User: Here are a target and a starting antibody Fv. What is the target, and where does the antibody sit on it?
Target: PDPDPEPPAGDYVNTDNVNIPDYGGWVASDINVTGRSGNGPAALKVAVDIKHTFRGDLTVVLEAPDGTDFVLKNWSYYDSAANVVETYTVDASRVAANGTWQLWVRDSYPNDTGYIDSFGLTF
Starting HC and LC variable domains: VH: QVQLVQSGAEVKKPGSSVKVSCKASGYILDIDPIHWVRQAPGQGLEWMGWIEMDSGRTQYNEKFKGRVTITADKSTSTAYMELSSLRSEDTAVYYCAREKYGVLYWGQGTTVTVSS VL: DIQMTQSPSSLSASVGDRVTITCKASQNINSFLAWYQQKPGKAPKSLISSASTLQSGVPSRFSGSGSGTDFTLTISSLQPEDFATYFCQQTYTSSTTFGQGTKVEIK

Predicted complex (target, then binder):
Amino acid sequence: PDPDPEPPAGDYVNTDNVNIPDYGGWVASDINVTGRSGNGPAALKVAVDIKHTFRGDLTVVLEAPDGTDFVLKNWSYYDSAANVVETYTVDASRVAANGTWQLWVRDSYPNDTGYIDSFGLTF
Amino acid sequence: QVQLVQSGAEVKKPGSSVKVSCKASGYILDIDPIHWVRQAPGQGLEWMGWIEMDSGRTQYNEKFKGRVTITADKSTSTAYMELSSLRSEDTAVYYCAREKYGVLYWGQGTTVTVSS
Amino acid sequence: DIQMTQSPSSLSASVGDRVTITCKASQNINSFLAWYQQKPGKAPKSLISSASTLQSGVPSRFSGSGSGTDFTLTISSLQPEDFATYFCQQTYTSSTTFGQGTKVEIK
């Protein structure tokens, strides 16, 4: 049977593709969160869908509006699987909820490419 | 934003060493290394190396091989750069800078003068 | 080791002029290039990341373009506060390197 379409990934979702170049630098996908008072929850859900030929090359980081970083995935020499399709949980209880959240991705090795397909935040 | 504050100006004799500190106002993750960059009077920027504050891993510019040591004290969020066997051409402003996503955010700089 | 070559090394311009500074990498660095402004006695200040991304608080008269080996910083209408030295930086490798700088002086 065909798989269902992937559901929207949370309260706030960015589905615009962001290319991940083959080697070197950081790229980002942004979500602007509005309409919340105070800080994020202790269990902020971060849904990530990254299409990539070698996911072990990727470092994936969520940056909160105040610049606080949550490392979701570091690179892994032994992880040769494709794609990052995961929901992460981060403790956002000490950072403000409103503002621009960024999913940062870097490919640290050559000869692999991909793109950020989507990411989402569930408060 | 994390702010970087460096130690004060130094005047040194040739052959001696200098150790410059760089204190961050908050915690620095290893994905955000602290760089050291110097600038001689009227000259450009010369990268010296970086440190990952938590792990202590470093990379150095080979030009300074054996003379530069970069260290960190993660309990105080302070990085250090020590340059030994000083020469007059080491007279420069020494900057620390936090790298975030390929962008450097600079401390105020520390003037080191090496005079005979 | 990636060499970054800026041109010109200096230029004279008047308020209102369009100013163009180039930076050439010795090898392909994709778009992993940053631009900095430095005024005398001050630390460098970030202007542009990723070749073309304007940093927060930087006036829209600044723009960056290019990819691969050839990059350009443009100031569309020079202002008095823009007289400074400008540096490019490759952010492609962890052993980062800087261009030698371009000094923009008042004519």

Model: It is a P-domain-containing proprotein convertase from Actinomycetes, perhaps only one domain of it. The site combines strand residues Val27, Thr59, Val61, Glu63, Asp69, Val71, Trp104 and Arg106 with loop residues Pro21, Tyr23, Gly24, Gly25, Trp26, Asn74, Trp75 and Ser108. So it offers exposed aromatic rings, two acids and an arginine. Numbers run sequentially along each chain. Structures and outcomes here are all computed; no experiment has checked any of them.

User: Trial 1 joins HC Leu29→Asn + HC Tyr101→His + LC Asn30→Phe + LC Tyr92→Glu. In the parent sequence, HC Leu29 (CDR-H1) packs on target Asp69. HC Tyr101 (CDR-H3) packs on target Trp26, Glu63 and Trp104 and hydrogen-bonds Asp69. LC Asn30 (CDR-L1) grazes Pro21, Asp22 and Tyr23, and LC Tyr92 (CDR-L3) packs on Tyr23 and Gly24. Explain what this does to binding.

Model: It is predicted to impair binding severely, so the parent sequence stays. HC His101 keeps its packing but hydrogen-bonds target Glu63 and Trp104 instead of Asp69. HC Asn29 and LC Glu92 make only slight contact, LC Phe30 makes none that lasts, and HC Lys100 loses its salt bridge with Asp69. Weaker packing probably contributes, but four mutations together hide which one matters most.

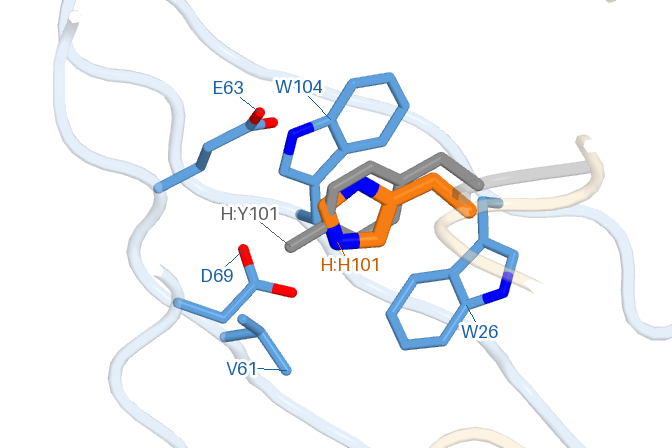
Close-up of HC Tyr101→His, with the old side chain in gray, the new one in orange and target residues Trp26, Val61, Glu63, Asp69 and Trp104 in blue. Throughout, dashed lines are the polar contacts of just the one model drawn; the text follows the consensus of the predictions, so the two can differ.

User: Trial 2 is HC Gly102→Asn, in CDR-H3. The glycine only brushes target Trp26. Would the variant be a stronger or a weaker candidate?

Model: Stronger, by prediction, and it becomes the parent sequence. HC Asn102 packs on target Gly25 and Trp26, and its side chain hydrogen-bonds the backbone of Trp26. A likely reason is that asparagine supplies a polar side chain where glycine has none. HC Glu52, Arg57 and Gln59 also gain contacts, with Trp75, Ser108 and Tyr23.

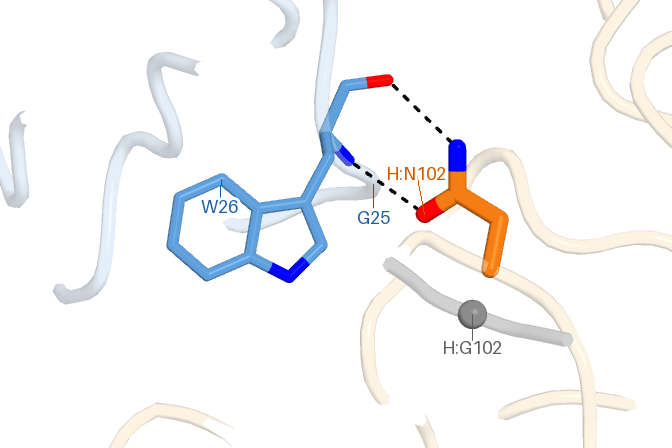
HC Gly102→Asn beside target Gly25 and Trp26.

User: Trial 3 is HC Pro33→Gln, in CDR-H1, where the proline just grazes target Arg106. Does it damage binding?

Model: It doesn't; binding is predicted to improve, and the mutation is carried forward. HC Gln33 still only grazes Arg106, so its own contacts don't explain the gain. Nearby, HC Leu29 packs on target Asp69 and HC Glu99 hydrogen-bonds Trp26, while HC Ile31 leaves Val61.

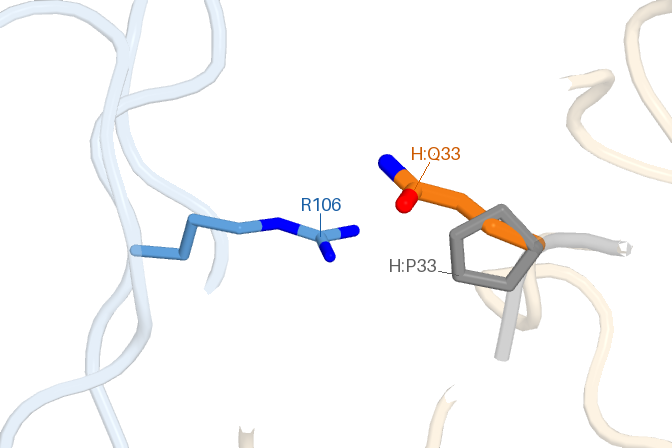
HC Pro33→Gln near target Arg106.

User: Trial 4 is HC Arg57→Thr, in CDR-H2. The arginine packs on target Trp75 and Tyr109, and its side chain hydrogen-bonds the backbone of Ser108. Keep, cut, or indifferent?

Model: Cut; binding is predicted to worsen, and Arg57 stays in the parent sequence. HC Thr57 barely reaches target Trp75 and Tyr77, and the hydrogen bond to Ser108 is gone. Threonine is probably too short to replace the long arginine, even though HC Gln33 now packs on Arg106.

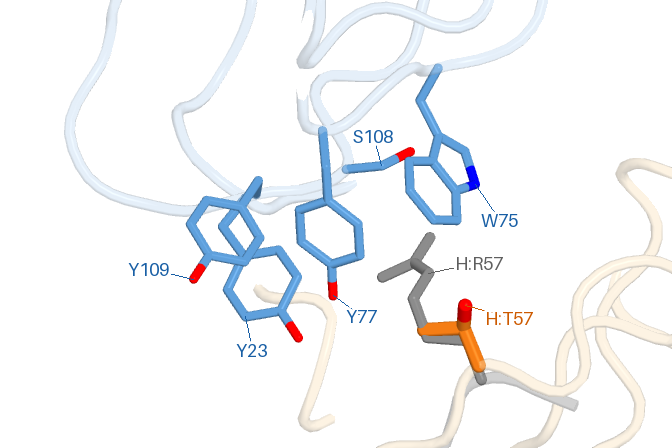
HC Arg57→Thr with target Tyr23, Trp75, Tyr77, Ser108 and Tyr109.

User: Trial 5 is HC Tyr101→Phe. The tyrosine packs on target Trp26, Glu63, Asp69 and Trp104 and hydrogen-bonds Asp69. Explain what the mutation does to binding.

Model: It is predicted to leave binding about unchanged, so the parent sequence keeps Tyr101. HC Phe101 gives up the hydrogen bond but holds all the packing and adds target Val61. The aromatic ring seems to matter more here than the hydroxyl.

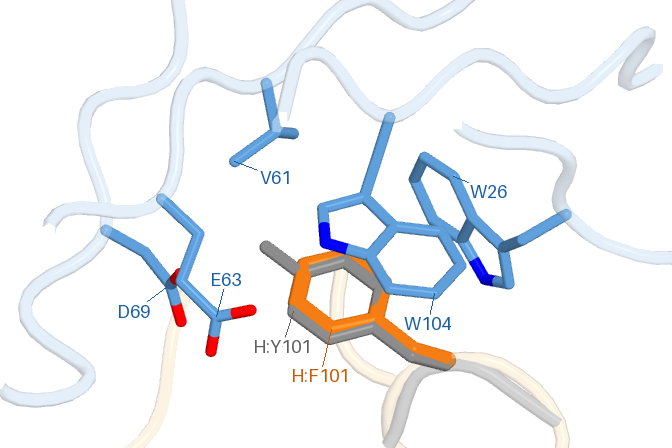
HC Tyr101→Phe among target Trp26, Val61, Glu63, Asp69 and Trp104.

User: Trial 6 joins HC Ile31→Val + HC Lys100→His + HC Tyr101→Phe + LC Phe32→Leu. HC Ile31 packs on target Trp26, Thr59, Val71 and Asn74; HC Lys100 forms a salt bridge with Asp69; HC Tyr101 is as before; LC Phe32 packs on Pro21, Gly25 and Val27. Stronger or weaker?

Model: Stronger, it seems from the prediction, and all four mutations enter the parent sequence. HC Val31 keeps target Trp26, Thr59 and Val71, and its backbone hydrogen-bonds Arg106. HC His100 hydrogen-bonds Asp69, and HC Phe101 again adds Val61. LC Leu32 only grazes Pro21, Trp26 and Val27, and HC Glu99 loses its hydrogen bond to Trp26. Phe101 alone was neutral, so the gain probably needs the other mutations, but which of them is unresolved.

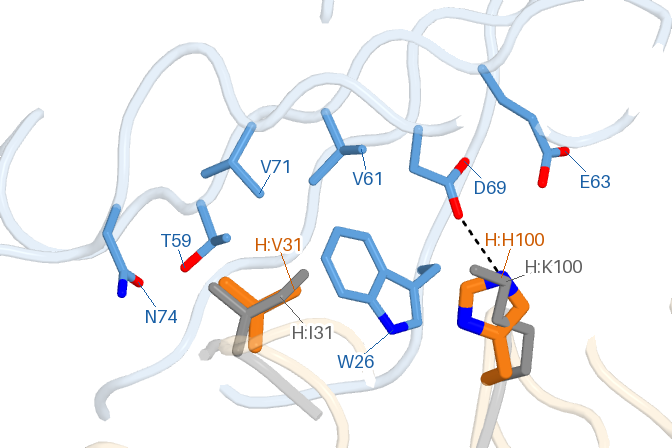
HC Ile31→Val and HC Lys100→His with target Trp26, Thr59, Val61, Glu63, Asp69, Val71 and Asn74.

User: Trial 7 is HC Asn102→Trp. The asparagine packs on target Trp26, and its side chain hydrogen-bonds that residue's backbone. Does the swap damage binding?

Model: It does; binding is predicted to suffer badly, and Asn102 stays. Yet HC Trp102 keeps the hydrogen bond and packs on both Gly25 and Trp26, while HC His100 gains a hydrogen bond to Glu63. The listed contacts don't show the cost; tryptophan's bulk is a plausible culprit.

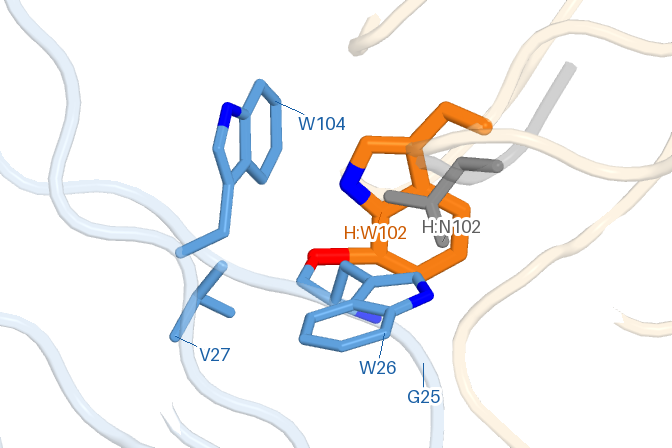
HC Asn102→Trp beside target Gly25, Trp26, Val27 and Trp104.

User: Trial 8 is LC Thr93→His, in CDR-L3. The threonine lightly touches target Tyr23 and Gly24. Keep, cut, or indifferent?

Model: Indifferent; predicted binding is flat, and the parent sequence is unchanged. LC His93 lightly touches target Asp22, Tyr23, Gly24 and Gly25, and HC Gln59 gains a hydrogen bond to Tyr23. Contacts this loose probably carry little weight.

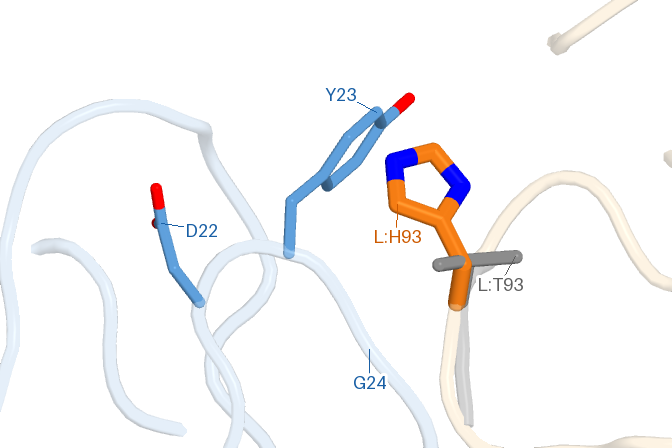
LC Thr93→His near target Asp22, Tyr23 and Gly24.

User: Trial 9 is LC Ser94→Tyr, also in CDR-L3. The serine packs on target Tyr23 and hydrogen-bonds its backbone through both its own backbone and its side chain. Explain the effect on binding.

Model: Binding is predicted to stay about the same, so Ser94 remains. LC Tyr94 loses the side-chain hydrogen bond but keeps the backbone pairing and the packing on Tyr23. The retained pairing may be why the swap is tolerated. HC Gln59 also hydrogen-bonds Tyr23.

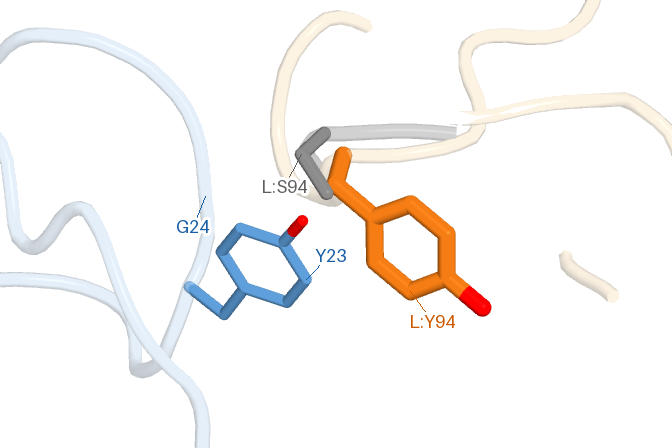
LC Ser94→Tyr with target Tyr23 and Gly24.

User: Trial 10 joins HC Gln33→Glu + HC Ser55→Ala + HC Phe101→Trp + LC Tyr92→Asn. HC Gln33 grazes target Arg106, and HC Ser55 (CDR-H2) grazes Trp75. HC Phe101 packs on Trp26, Val61, Glu63, Asp69 and Trp104. LC Tyr92 packs on Pro21 and pairs backbone to backbone with Gly25. Stronger or weaker?

Model: Weaker, by prediction; none of the four is carried forward. HC Glu33 gains a salt bridge with target Arg106, HC Ala55 packs on Trp75, and HC Trp101 hydrogen-bonds Glu63 but leaves Asp69. LC Asn92 loses both the packing and the pairing. That loss may outweigh the gains, though the mutations can't be separated.

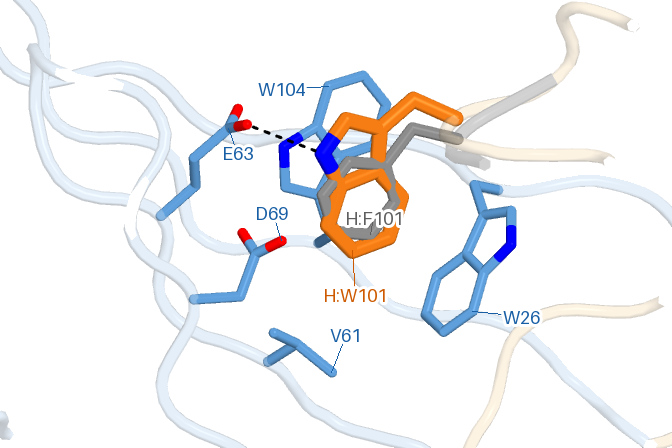
HC Phe101→Trp among target Trp26, Val61, Glu63, Asp69 and Trp104.

User: Trial 11 joins HC Val31→Arg + HC Gln59→Tyr + LC Thr91→Leu + LC Thr93→Ser. HC Val31 packs on target Trp26, Thr59 and Val71, with its backbone hydrogen-bonded to Arg106. HC Gln59 packs on Tyr23, LC Thr91 pairs backbone to backbone with Gly25, and LC Thr93 grazes Tyr23 and Gly24. Does this damage binding?

Model: It does; a large loss is predicted, and the parent sequence stands. HC Arg31 moves to target Thr59 and Trp75, leaving Trp26 and Val71. HC Glu52 loses its salt bridge with Arg106 and its hydrogen bond to Trp75. The other three replacements keep much the same contacts as before. A large, charged residue at HC 31 is the likeliest problem, but the grouping leaves that unproven.

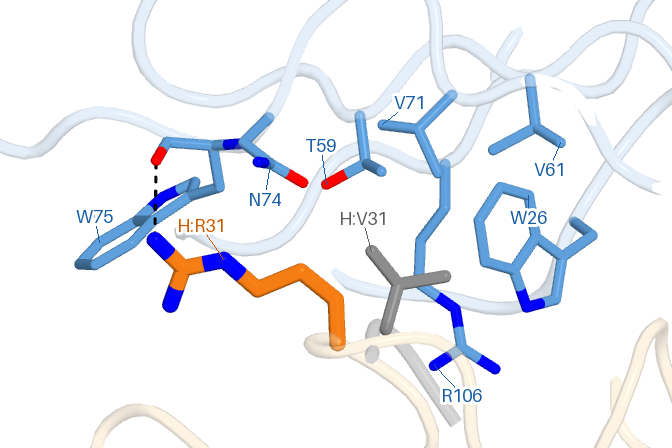
HC Val31→Arg with target Trp26, Thr59, Val61, Val71, Asn74, Trp75 and Arg106.

User: Trial 12 joins HC Glu52→Phe + HC Gln59→Ile + HC Phe101→Asp + LC Ser94→Leu. HC Glu52 (CDR-H2) bridges to target Arg106 and hydrogen-bonds Trp75; HC Gln59 packs on Tyr23; HC Phe101 and LC Ser94 keep the contacts already described. Keep, cut, or indifferent?

Model: Cut; binding is predicted to be far worse. The model doesn't settle on a trustworthy arrangement, so there are no new contacts to read. Removing the HC 101 ring and placing an acid near target Glu63 and Asp69 could well hurt, as could losing Glu52, but no single mutation can be blamed.

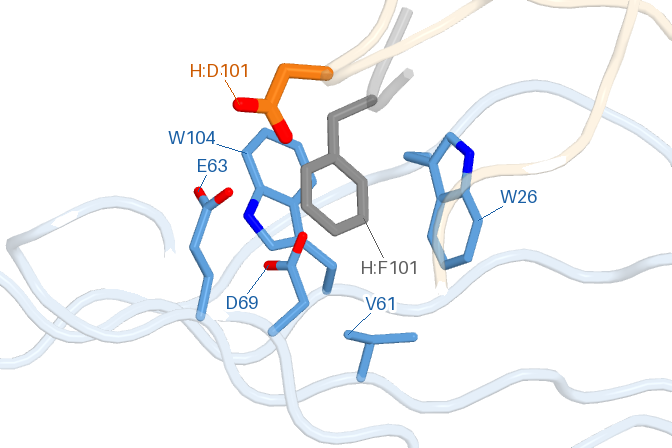
HC Phe101→Asp, laid onto the earlier design's pose, with target Trp26, Val61, Glu63, Asp69 and Trp104.

User: Trial 13 is LC Leu32→Val, in CDR-L1. The leucine only grazes target Pro21, Trp26 and Val27. Explain what the mutation does.

Model: It is predicted to impair binding, so Leu32 stays. LC Val32 keeps no steady contact with the target, although HC Gln59 gains a hydrogen bond to Tyr23. Valine's shorter side chain is a possible reason, a tentative one given how light leucine's contacts were.

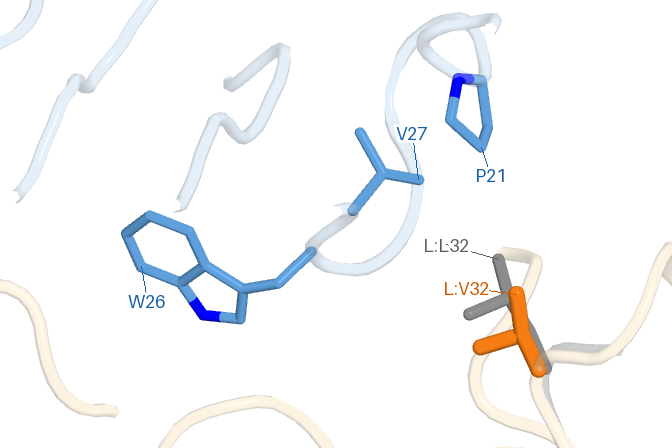
LC Leu32→Val near target Pro21, Trp26 and Val27.

User: Trial 14 is HC Asn102→Leu, at the position that packs on target Trp26 and hydrogen-bonds its backbone. Stronger or weaker?

Model: Weaker, the prediction says, and Asn102 stays. HC Leu102 packs on target Gly25, Trp26 and Trp104 but cannot make the side-chain hydrogen bond. HC Glu99 also loses its salt bridge with Arg106, while HC His100 gains a hydrogen bond to Glu63. Losing polarity here probably costs more than the added packing returns.

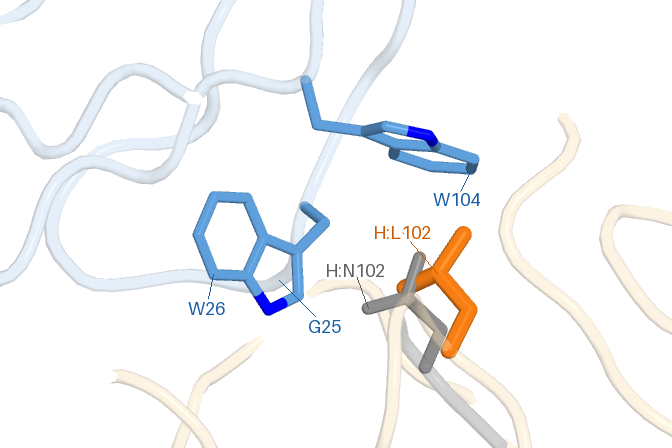
HC Asn102→Leu beside target Gly25, Trp26 and Trp104.

User: Trial 15 is HC Val31→Ile. The valine packs on target Trp26, Thr59 and Val71, and its backbone hydrogen-bonds Arg106. Does the mutation damage binding?

Model: It doesn't; binding is predicted to hold steady, and the parent sequence keeps Val31. HC Ile31 retains target Trp26, Thr59 and the backbone hydrogen bond, though it and HC Leu29 both stop packing on Val71. The two side chains are similar enough in size and greasiness that near-equivalence is unsurprising.

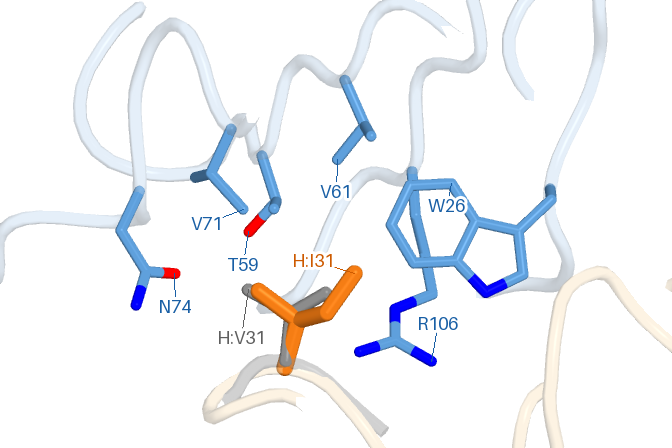
HC Val31→Ile with target Trp26, Thr59, Val61, Val71, Asn74 and Arg106.

User: Which design comes out best?

Model: The one formed in trial 6, which is predicted to bind far better than the start. It carries HC Ile31→Val, Pro33→Gln, Lys100→His, Tyr101→Phe and Gly102→Asn, plus LC Phe32→Leu.
Final HC and LC variable domains: VH: QVQLVQSGAEVKKPGSSVKVSCKASGYILDVDQIHWVRQAPGQGLEWMGWIEMDSGRTQYNEKFKGRVTITADKSTSTAYMELSSLRSEDTAVYYCAREHFNVLYWGQGTTVTVSS VL: DIQMTQSPSSLSASVGDRVTITCKASQNINSLLAWYQQKPGKAPKSLISSASTLQSGVPSRFSGSGSGTDFTLTISSLQPEDFATYFCQQTYTSSTTFGQGTKVEIK

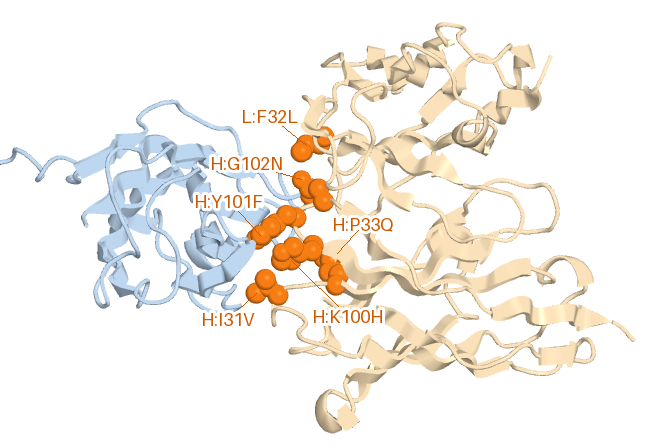
The whole final complex, with the target in pale blue, the binder in pale orange and the side chains that differ from the start as orange spheres.

User: So what does this target want from a binder?

Model: The predictions favor an aromatic ring at HC 101, set among target Trp26, Val61 and Trp104; Phe and Tyr look interchangeable, while His, Trp and Asp appeared only in losing combinations. HC 102 favors compact, polar Asn over Gly, Leu or Trp, so extra packing on Trp26 is no guarantee of a gain. HC 57 favors long, polar Arg over Thr, reaching Trp75 and Ser108. HC 31 suits a modest aliphatic, Val or Ile; Arg there came with a large loss, but in company.

HC 33 favors Gln over Pro, for reasons the contacts don't reveal. Glu at HC 52 and 99 can meet target Arg106, and His or Lys at HC 100 can meet Asp69, though none of these was tested alone. On the light chain, position 32 favors Leu over Val, and Tyr92 looks worth keeping, since both replacements sat in losing groups. LC 93 and 94 tolerate change. Avoid bulk at HC 102, and be wary of acid at HC 101, beside the target's own acids.